A lysine on a surface loop sits in the middle of this site, within reach of both chains of an antibody Fv. It belongs to the target, a DUF736 domain-containing protein from Alphaproteobacteria, and around it lie a patch of beta strands, a short helical turn with a proline, and the acidic end of the chain.

Target: MANALGYVRQNDNGNFEGTLTLGQKSSITIVANDNKTEENHPDFRVYSNQNGEIGAGWNRVGKTSGKPFVSLTLAHPSLSPRKVYVNLGQVKGKENKGTFALLWNPED

Starting Fv: VH: QITLKESGPTLVKPTQTLTLTCTFSGFSVSTKSFKGSWIRQPPGKALEWLALILGNDYKLNNPSLKSRLTVTKDTSKNQVVLTMTNMDPVDTATYYCARLAALDYFDYWGQGTLVTVSS VL: DIQMTQSPSSLSTSVGDRVTITCRASQGIRKDVAWYQQKPGKAPKLLIYEASTLQSGVASRFSGSGSGTDFTFTISSLQPEDVATYFCQQGYDFPLTFGQGTKLEIK

Folding the sequences together gives this model.
């Protein structure tokens, strides 16, 4: 079983909003980049209400499943001494449409 | 336009304490997302990361130098300050301040200042 | 501490040539590598981060690849203004560490 560090819901503009627990619970927003080249090479930027920008994200395709998913890298030493790698996993069920678990991915 | 500028002495004697100041323009060191850092480069050698300070005032020093380094912010002057005690000739280097992007890569650098340690 | 070892230490080649520089990490660091250009007397300039992502405003002739321990930096067609020292940096774990650099010259 993968450990969920939190949950987010995707809104209509493609951003995700929800909570992250790394020692302490915080609100996060995963903001889609508008694809402008000067600043927008990752597909997403990750913000916390307490610490501002804490990471970035990319659209990926699963090697085995062939399905799209979002991966995040969180890099804020006050939250975790090492970087935290997360995959967004769709939560099952019709009532959870657009809801994703933040699944900790400790390996490359 | 974001710019960084180091200031401080260019010559110090062994055992003295070095204080360097980095002044940010175009970006506030009080911003929640702020990550400031100091790096040095001895002549002809690789860069060495020294310390960082975050917007929430969290600080981390390179373990190899940890007791000698103090990093602070002066938000009224939009500055980051490095203090390094007990200077030795092996500490002769160009000292840079830099901003870390969210993924811990240095996206803005100051021009650097050469600090020479000799008697 | 994570050591970053670059190869070669220096390189002399002609305008228009393809340049390849490698960097090896002493342990797996996923894609947490950046590449910098440093001209004499100047501060480093970030070119590439996350192994392959081009920084804004950087020419498309620069590219990077790799994952794990082995990383490659490429200039597809060398230009006169590319004379500089190039080095990698790992962002995987603190202390952040840098490669020794590769001095690139035009013969």
């Amino acid at each position: 079983m993968a450990n969920a560090l939190g949950y987010v819901r995707q809104n209509d503009n493609g951003n995700f909003e929800g909570t992250l627990t790394l020692g302490q619970k915080s609100s996060i927003t995963i903001v889609a980049n508008d694809n402008k080249t000067e600043e927008n090479h990752p597909d997403f930027r990750v913000y916390s209400n307490q610490n501002g920008e804490i990471g970035a994200g990319w659209n990926r395709v699963g090697k085995t499943s062939g399905k799209p998913f979002v991966s995040l890298t969180l890099a804020h030493p006050s939250l975790s001494p090492r970087k935290v790698y997360v995959n967004l996993g769709q939560v099952k069920g019709k009532e959870n449409k657009g809801t994703f678990a933040l699944l900790w991915n400790p390996e490359d | 336009q974001i710019t960084l500028k180091e200031s401080g002495p260019t010559l110090v004697k062994p055992t003295q304490t070095l204080t360097l100041t980095c002044t940010f323009s175009g970006f506030s060191v009080s911003t929640k997302s702020f990550k400031g850092s100091w790096i040095r480069q001895p002549p002809g050698k690789a860069l060495e990361w020294l310390a960082l300070i975050l917007g929430n005032d969290y600080k981390l020093n390179n373990p190899s130098l940890k007791s000698r380094l103090t990093v602070t912010k002066d938000t009224s002057k939009n500055q980051v300050v490095l203090t390094m005690t007990n200077m030795d000739p092996v500490d002769t280097a160009t000292y840079y301040c830099a901003r870390l992007a969210a993924l811990d890569y240095f996206d803005y650098w100051g021009q650097g200042t050469l600090v020479t340690v000799s008697s | 501490d994570i050591q970053m070892t670059q190869s070669p230490s220096s390189l002399s080649t002609s305008v228009g040539d393809r340049v390849t520089i490698t960097c090896r990490a002493s342990q797996g660091i996923r894609k947490d590598v950046a590449w910098y250009q440093q001209k004499p007397g100047k501060a480093p300039k970030l070119l590439i981060y996350e192994a392959s992502t081009l920084q804004s405003g950087v020419a498309s002739r620069f590219s990077g690849s790799g994952s794990g321990t082995d990383f490659t930096f490429t200039i597809s067609s060398l230009q006169p203004e590319d004379v500089a020292t190039y080095f990698c940096q790992q962002g995987y774990d603190f202390p952040l560490t840098f490669g020794q650099g590769t001095k690139l010259e035009i013969k």

Every structure here is a computed model, and every effect on binding is a prediction made by scoring those models rather than a measurement. Binder residues carry H: for the heavy chain or L: for the light chain, while target residues have no prefix. Numbering is sequential along each chain. Each design is made from the running best and compared with it, beginning with the starting Fv.

H:A102V scores far above the starting Fv and becomes the running best. In CDR-H3, the alanine touches only Glu53, whereas valine lies along Glu53, Ile54 and Gly55 of a target strand. Glycine has no side chain to cover the strand, so a compact, branched residue probably fills space that alanine leaves open. Elsewhere, L:Ser52 gains a hydrogen bond to Asn40.

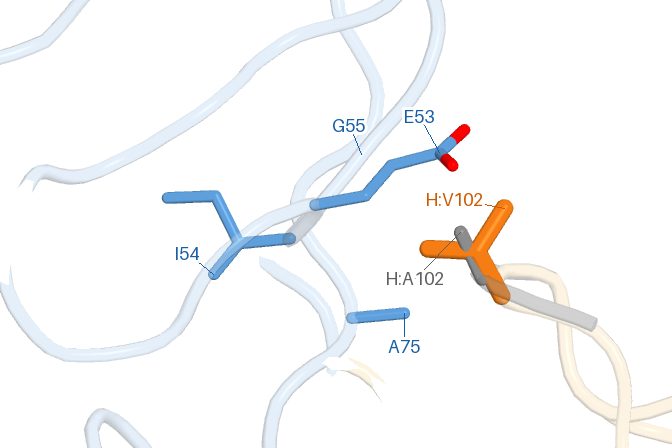
H:A102V beside Glu53, Ile54, Gly55 and Ala75, with the old side chain in gray, the new one in orange and target residues in blue. These views use one predicted model apiece and draw its polar contacts as dashes; a bond that most other predictions lack is treated as absent in the text.

H:V102K scores far below the running best. Lysine might look like a partner for Glu53, but the model cannot place this design on the target reliably, so there are no new contacts to read. A long, charged side chain plausibly suits the close fit against the strand poorly.

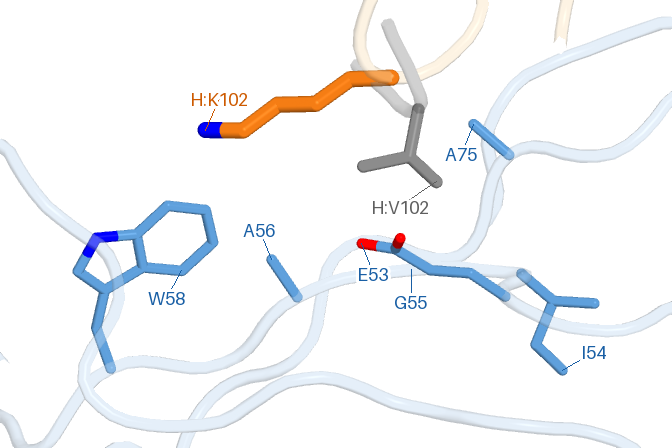
H:V102K shown with Glu53 to Ala56, Trp58 and Ala75.

L:G91S scores above the running best and is carried forward. This CDR-L3 position already hydrogen-bonds through its backbone to Lys83, the central lysine. Serine keeps that bond and adds one from its hydroxyl. The extra polar partner may explain the gain, which comes even though H:Asp104 eases away from Lys83 and L:Glu50 from Trp58.

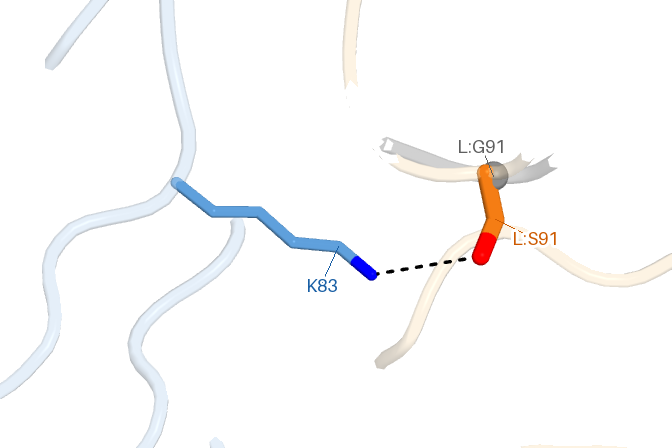
L:G91S next to Lys83.

With H:D104R, the design scores above the running best and takes its place. The CDR-H3 aspartate only grazes Ala75 and Lys83. Arginine rests against both and hydrogen-bonds to the backbone of Ala75, Ser80 and Pro81. Adding positive charge near a lysine sounds unpromising, but backbone carbonyls are good acceptors for a guanidinium group, and arginine appears to have the length to reach them. Other bonds shift as well: L:Tyr92 gains a backbone pairing with Lys83, while H:Asn56 loses its bond to Ser78.

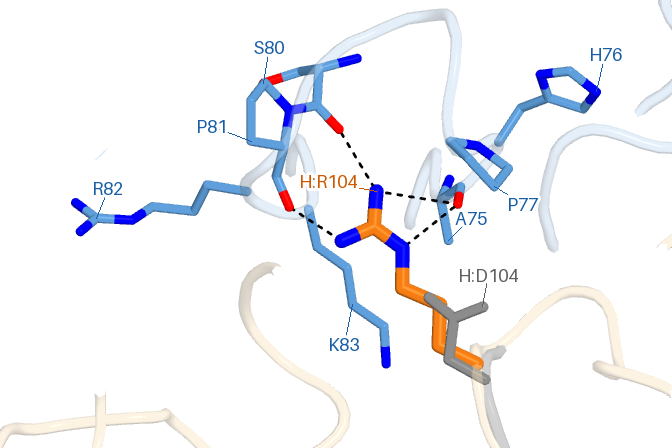
H:D104R among Ala75, His76, Pro77 and Ser80 to Lys83.

L:Y92W scores about level with the running best, so tyrosine stays. Either ring in this CDR-L3 position lies against Arg82 and Tyr85, and the backbone pairing with Lys83 is unchanged. The larger ring seems to find little more to do.

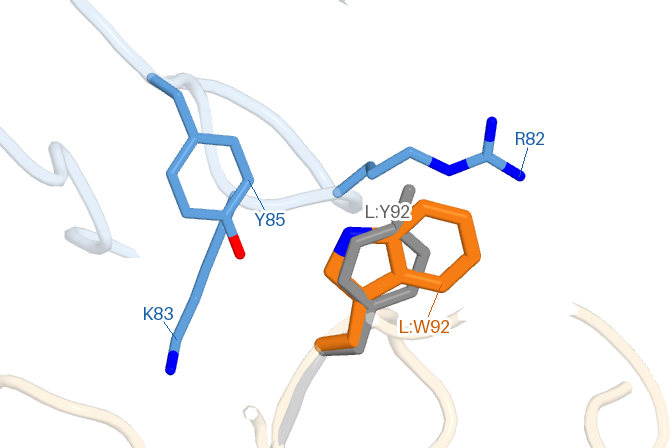
L:Y92W with Arg82, Lys83 and Tyr85.

H:L103G scores far below the running best. The CDR-H3 leucine covers Ala56, Trp58 and Thr73 on the target's strands. Glycine preserves the backbone hydrogen bond to Lys83 but gives up all that packing, and the bond from the L:Ser91 hydroxyl to Lys83 also goes. Uncovering a largely nonpolar patch is the likely cost, perhaps compounded by a floppier loop.

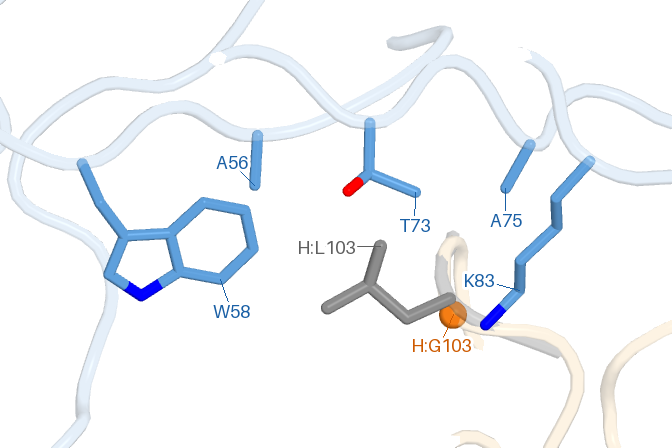
H:L103G shown with Ala56, Trp58, Thr73, Ala75 and Lys83.

The pair H:L54A/L:Q27D scores above the running best, and both changes are kept. In CDR-H2, alanine gives up the leucine's contact with Pro77 and only brushes His76. In CDR-L1, the glutamine just reaches Arg82, and the aspartate has no lasting contact. Neither local picture explains the gain. It may be indirect, since H:Asn56 now bonds to the backbone of Gln50 and L:Thr53 to Asn40, but other contacts are lost, and neither change can be credited alone.

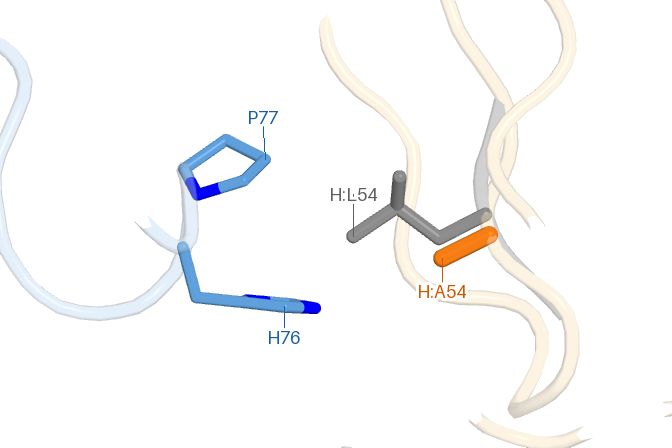
H:L54A near His76 and Pro77.

H:R104G scores below the running best. Glycine makes no stable contact, so the arginine's bonds to Ala75, Ser80 and Pro81 disappear, together with its packing on Ala75 and Lys83. Contacts in CDR-H1 rearrange too. This supports the idea that arginine contributes something of its own, beyond displacing the earlier aspartate.

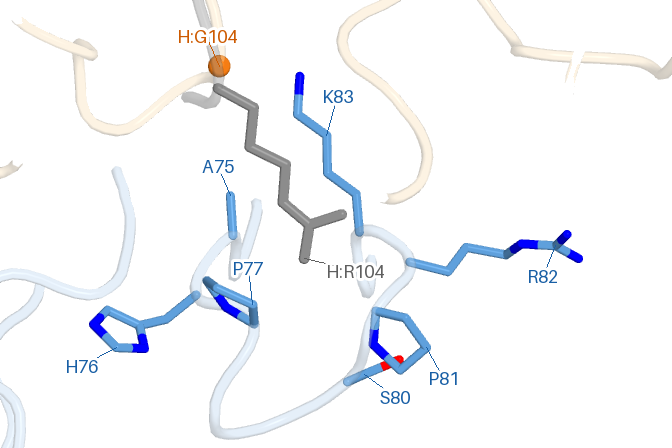
H:R104G with Ala75 to Pro77 and Ser80 to Lys83.

Made together, H:V102L/H:L103H score below the running best. Leucine at H:102 retains the valine's strand contacts and extends to Ala75. Histidine at H:103 keeps Thr73 and the backbone bond to Lys83, but loses Ala56 and Trp58. A polar ring may cover that patch less well than leucine does, although the paired changes leave the cause unsettled.

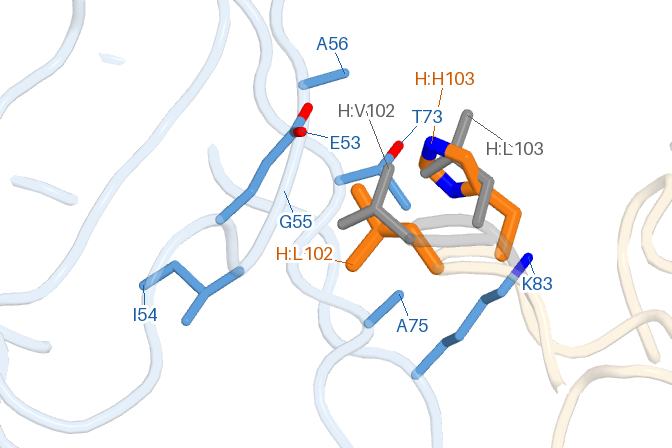
H:V102L/H:L103H beside Glu53 to Ala56, Thr73, Ala75 and Lys83.

H:V102M scores below the running best. Methionine touches Glu53, Ile54 and Gly55 just as valine does, but its surroundings shift. H:Leu103 loses Ala56, H:Ser33 loses its bond to the Glu53 backbone, and H:Lys32 changes partners. The longer, more flexible side chain may unsettle its neighbours, which would make shape as important here as hydrophobicity.

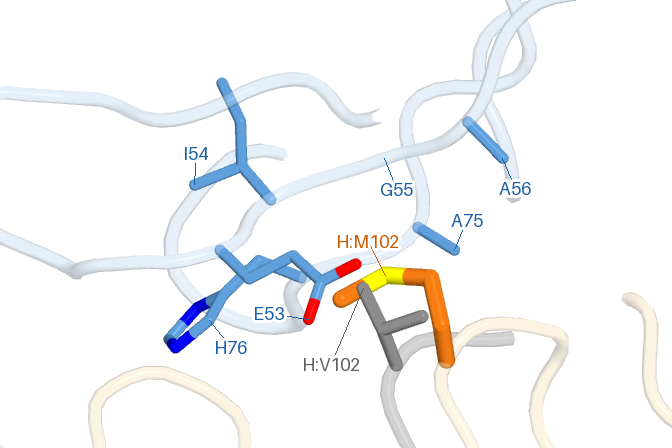
H:V102M shown with Glu53 to Ala56, Ala75 and His76.

The design with H:K35F/H:R104V scores far below the running best. Phenylalanine in CDR-H1 keeps the lysine's contact with Pro77 and adds His76. Valine at H:104 still touches Lys83, but its side chain cannot hydrogen-bond to the target backbone. Packing also thins elsewhere, at Gly55, Pro81 and Tyr85. Given the glycine result, losing arginine probably accounts for some of the drop, while the phenylalanine's share is unknown.

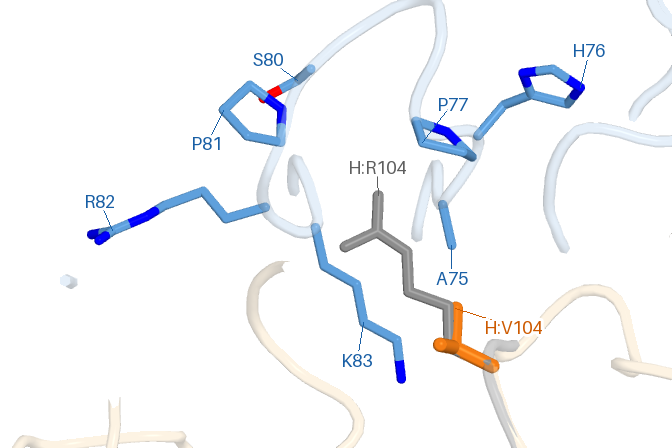
H:R104V among Ala75 to Pro77 and Ser80 to Lys83.

L:R30H scores about the same as the running best and is not adopted. The CDR-L1 arginine looks busy: it lies against Tyr85, Glu107 and Asp108, bonds to the Glu107 backbone and forms a salt bridge with Asp108. Histidine retains only Tyr85. Contacts with a chain end, which is often mobile and exposed to water, may be worth little, or a new salt bridge between L:Asp27 and Arg82 may compensate.

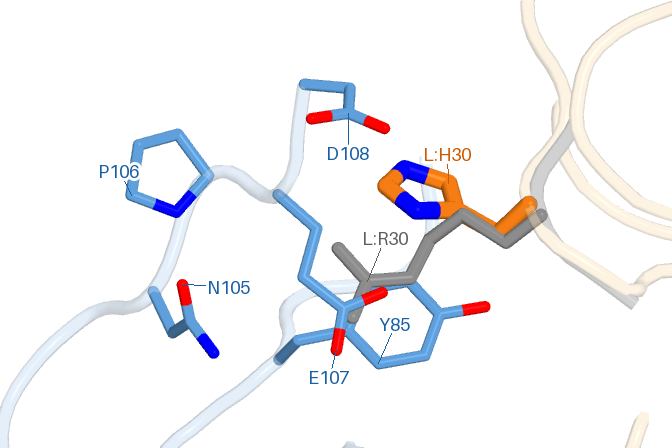
L:R30H beside Tyr85 and Asn105 to Asp108.

L:Y92F scores on a par with the running best, which stays as it is. Phenylalanine reproduces the tyrosine's packing against Arg82 and Tyr85 and its backbone pairing with Lys83. The hydroxyl therefore appears dispensable.

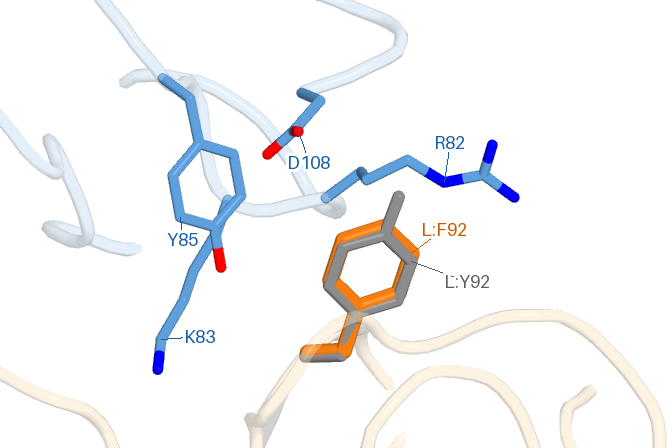
L:Y92F with Arg82, Lys83, Tyr85 and Asp108.

H:L103E/L:D32K scores far below the running best. The model finds no dependable bound arrangement, so only the old contacts offer clues. Glutamate would bring a charge to the patch that leucine covers at Ala56, Trp58 and Thr73. In CDR-L1, L:Asp32 forms a salt bridge with Lys83 and a hydrogen bond to Tyr85, and lysine there would set like charges side by side. Either change could be damaging, and this design cannot separate them.

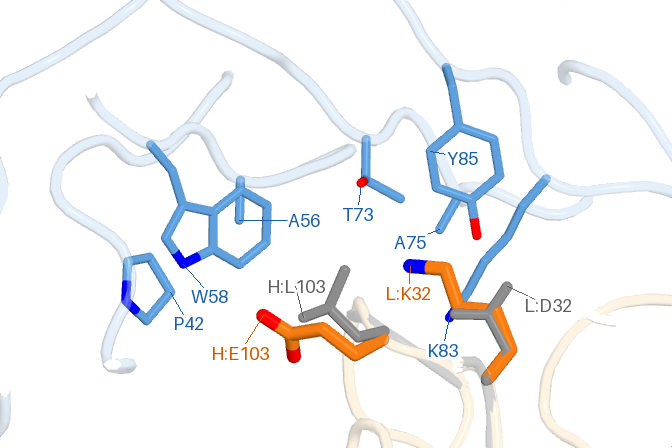
H:L103E/L:D32K laid onto the earlier design's pose, with Pro42, Ala56, Trp58, Thr73, Ala75, Lys83 and Tyr85.

With L:I29T/L:Y92F, the design scores about level with the running best, and neither change is kept. Position L:29 in CDR-L1 has no persistent contact with the target as either isoleucine or threonine. Phenylalanine again preserves the tyrosine's contacts, here also leaning on Lys83. Since L:Y92F alone makes little difference, the threonine seems to be tolerated too.

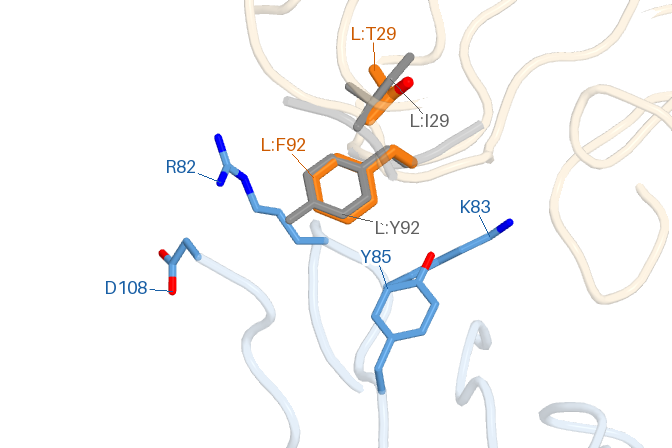
L:I29T/L:Y92F shown with Arg82, Lys83, Tyr85 and Asp108.

H:Y58F scores much the same as the running best, and tyrosine is retained. In CDR-H2, both rings sit against Pro77 and Ser78 in the helical turn. A flat aromatic face is a common partner for proline, and it seems to work here with or without the hydroxyl.

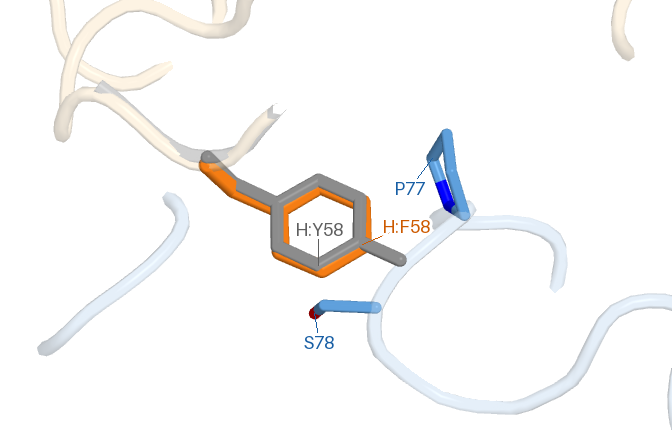
H:Y58F beside Pro77 and Ser78.

H:A54L/L:F94E scores far below the running best. Restoring leucine at H:54 recovers its contact with Pro77, though H:Lys35 and H:Leu52 lose theirs. In CDR-L3, L:Phe94 lies against Pro77 and Pro81 and pairs with the Pro81 backbone, whereas glutamate hardly reaches either proline. A carboxylate is probably a poor substitute for a ring on this nonpolar surface. However, the design also undoes half of an earlier favorable pair, so the drop cannot be assigned to glutamate alone.

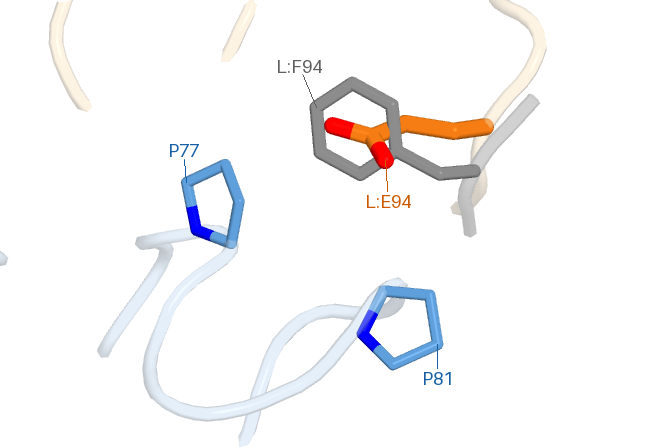
L:F94E near Pro77 and Pro81.

L:R30Y scores about even with the running best, leaving arginine in place. Tyrosine keeps the packing against Tyr85, Glu107 and Asp108, gives up the salt bridge, and bonds to the backbone of Pro106 instead of Glu107. As with histidine, L:Asp27 picks up a salt bridge to Arg82. This position appears able to accommodate quite different side chains.

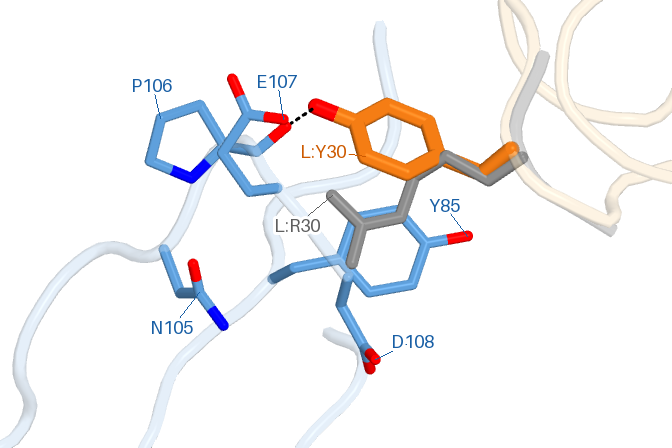
L:R30Y with Tyr85 and Asn105 to Asp108.

The best design overall carries H:L54A/H:A102V/H:D104R in the heavy chain and L:Q27D/L:G91S in the light chain. It scores far above the starting Fv, and its interface is predicted with confidence.

Final Fv: VH: QITLKESGPTLVKPTQTLTLTCTFSGFSVSTKSFKGSWIRQPPGKALEWLALIAGNDYKLNNPSLKSRLTVTKDTSKNQVVLTMTNMDPVDTATYYCARLAVLRYFDYWGQGTLVTVSS VL: DIQMTQSPSSLSTSVGDRVTITCRASDGIRKDVAWYQQKPGKAPKLLIYEASTLQSGVASRFSGSGSGTDFTFTISSLQPEDVATYFCQQSYDFPLTFGQGTKLEIK

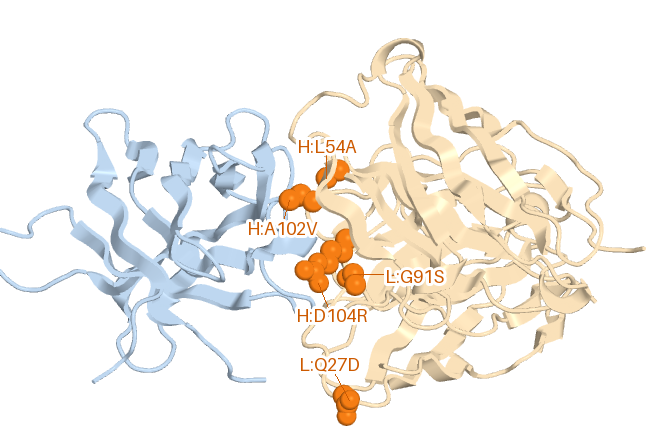
The whole final complex, with the target in pale blue, the binder in pale orange and the side chains that differ from the start as orange spheres.

The predictions favor a binder built around three neighbouring CDR-H3 positions. At H:102 they prefer a compact, branched, nonpolar side chain against Glu53 to Gly55, with valine ahead of methionine and far ahead of alanine or lysine. At H:103 they prefer leucine covering Ala56, Trp58 and Thr73. At H:104 they prefer arginine, whose long side chain donates hydrogen bonds to the backbone of Ala75, Ser80 and Pro81.

Around that core, the favored models surround Lys83 with oxygen atoms, from the acidic L:Asp32 and L:Glu50 and from L:Ser91, although the serine's side-chain bond does not persist in the final model. They also set aromatic rings against the prolines, at H:58 and L:94. The case for L:Asp32 and L:Phe94 rests on their contacts and on paired changes, and H:Ala54 and L:Asp27 are supported only as a pair.

There is room for variation at L:30, which accepts arginine, histidine or tyrosine, and at L:92 and H:58, where the aromatic residues tried score alike. What the predictions argue against is charge or extra length at H:102 and stripping the side chain from H:103 or H:104. Less directly, they also warn against acidic residues on the nonpolar patches at Trp58 and the prolines, and against a positive charge in place of the aspartate that pairs with Lys83.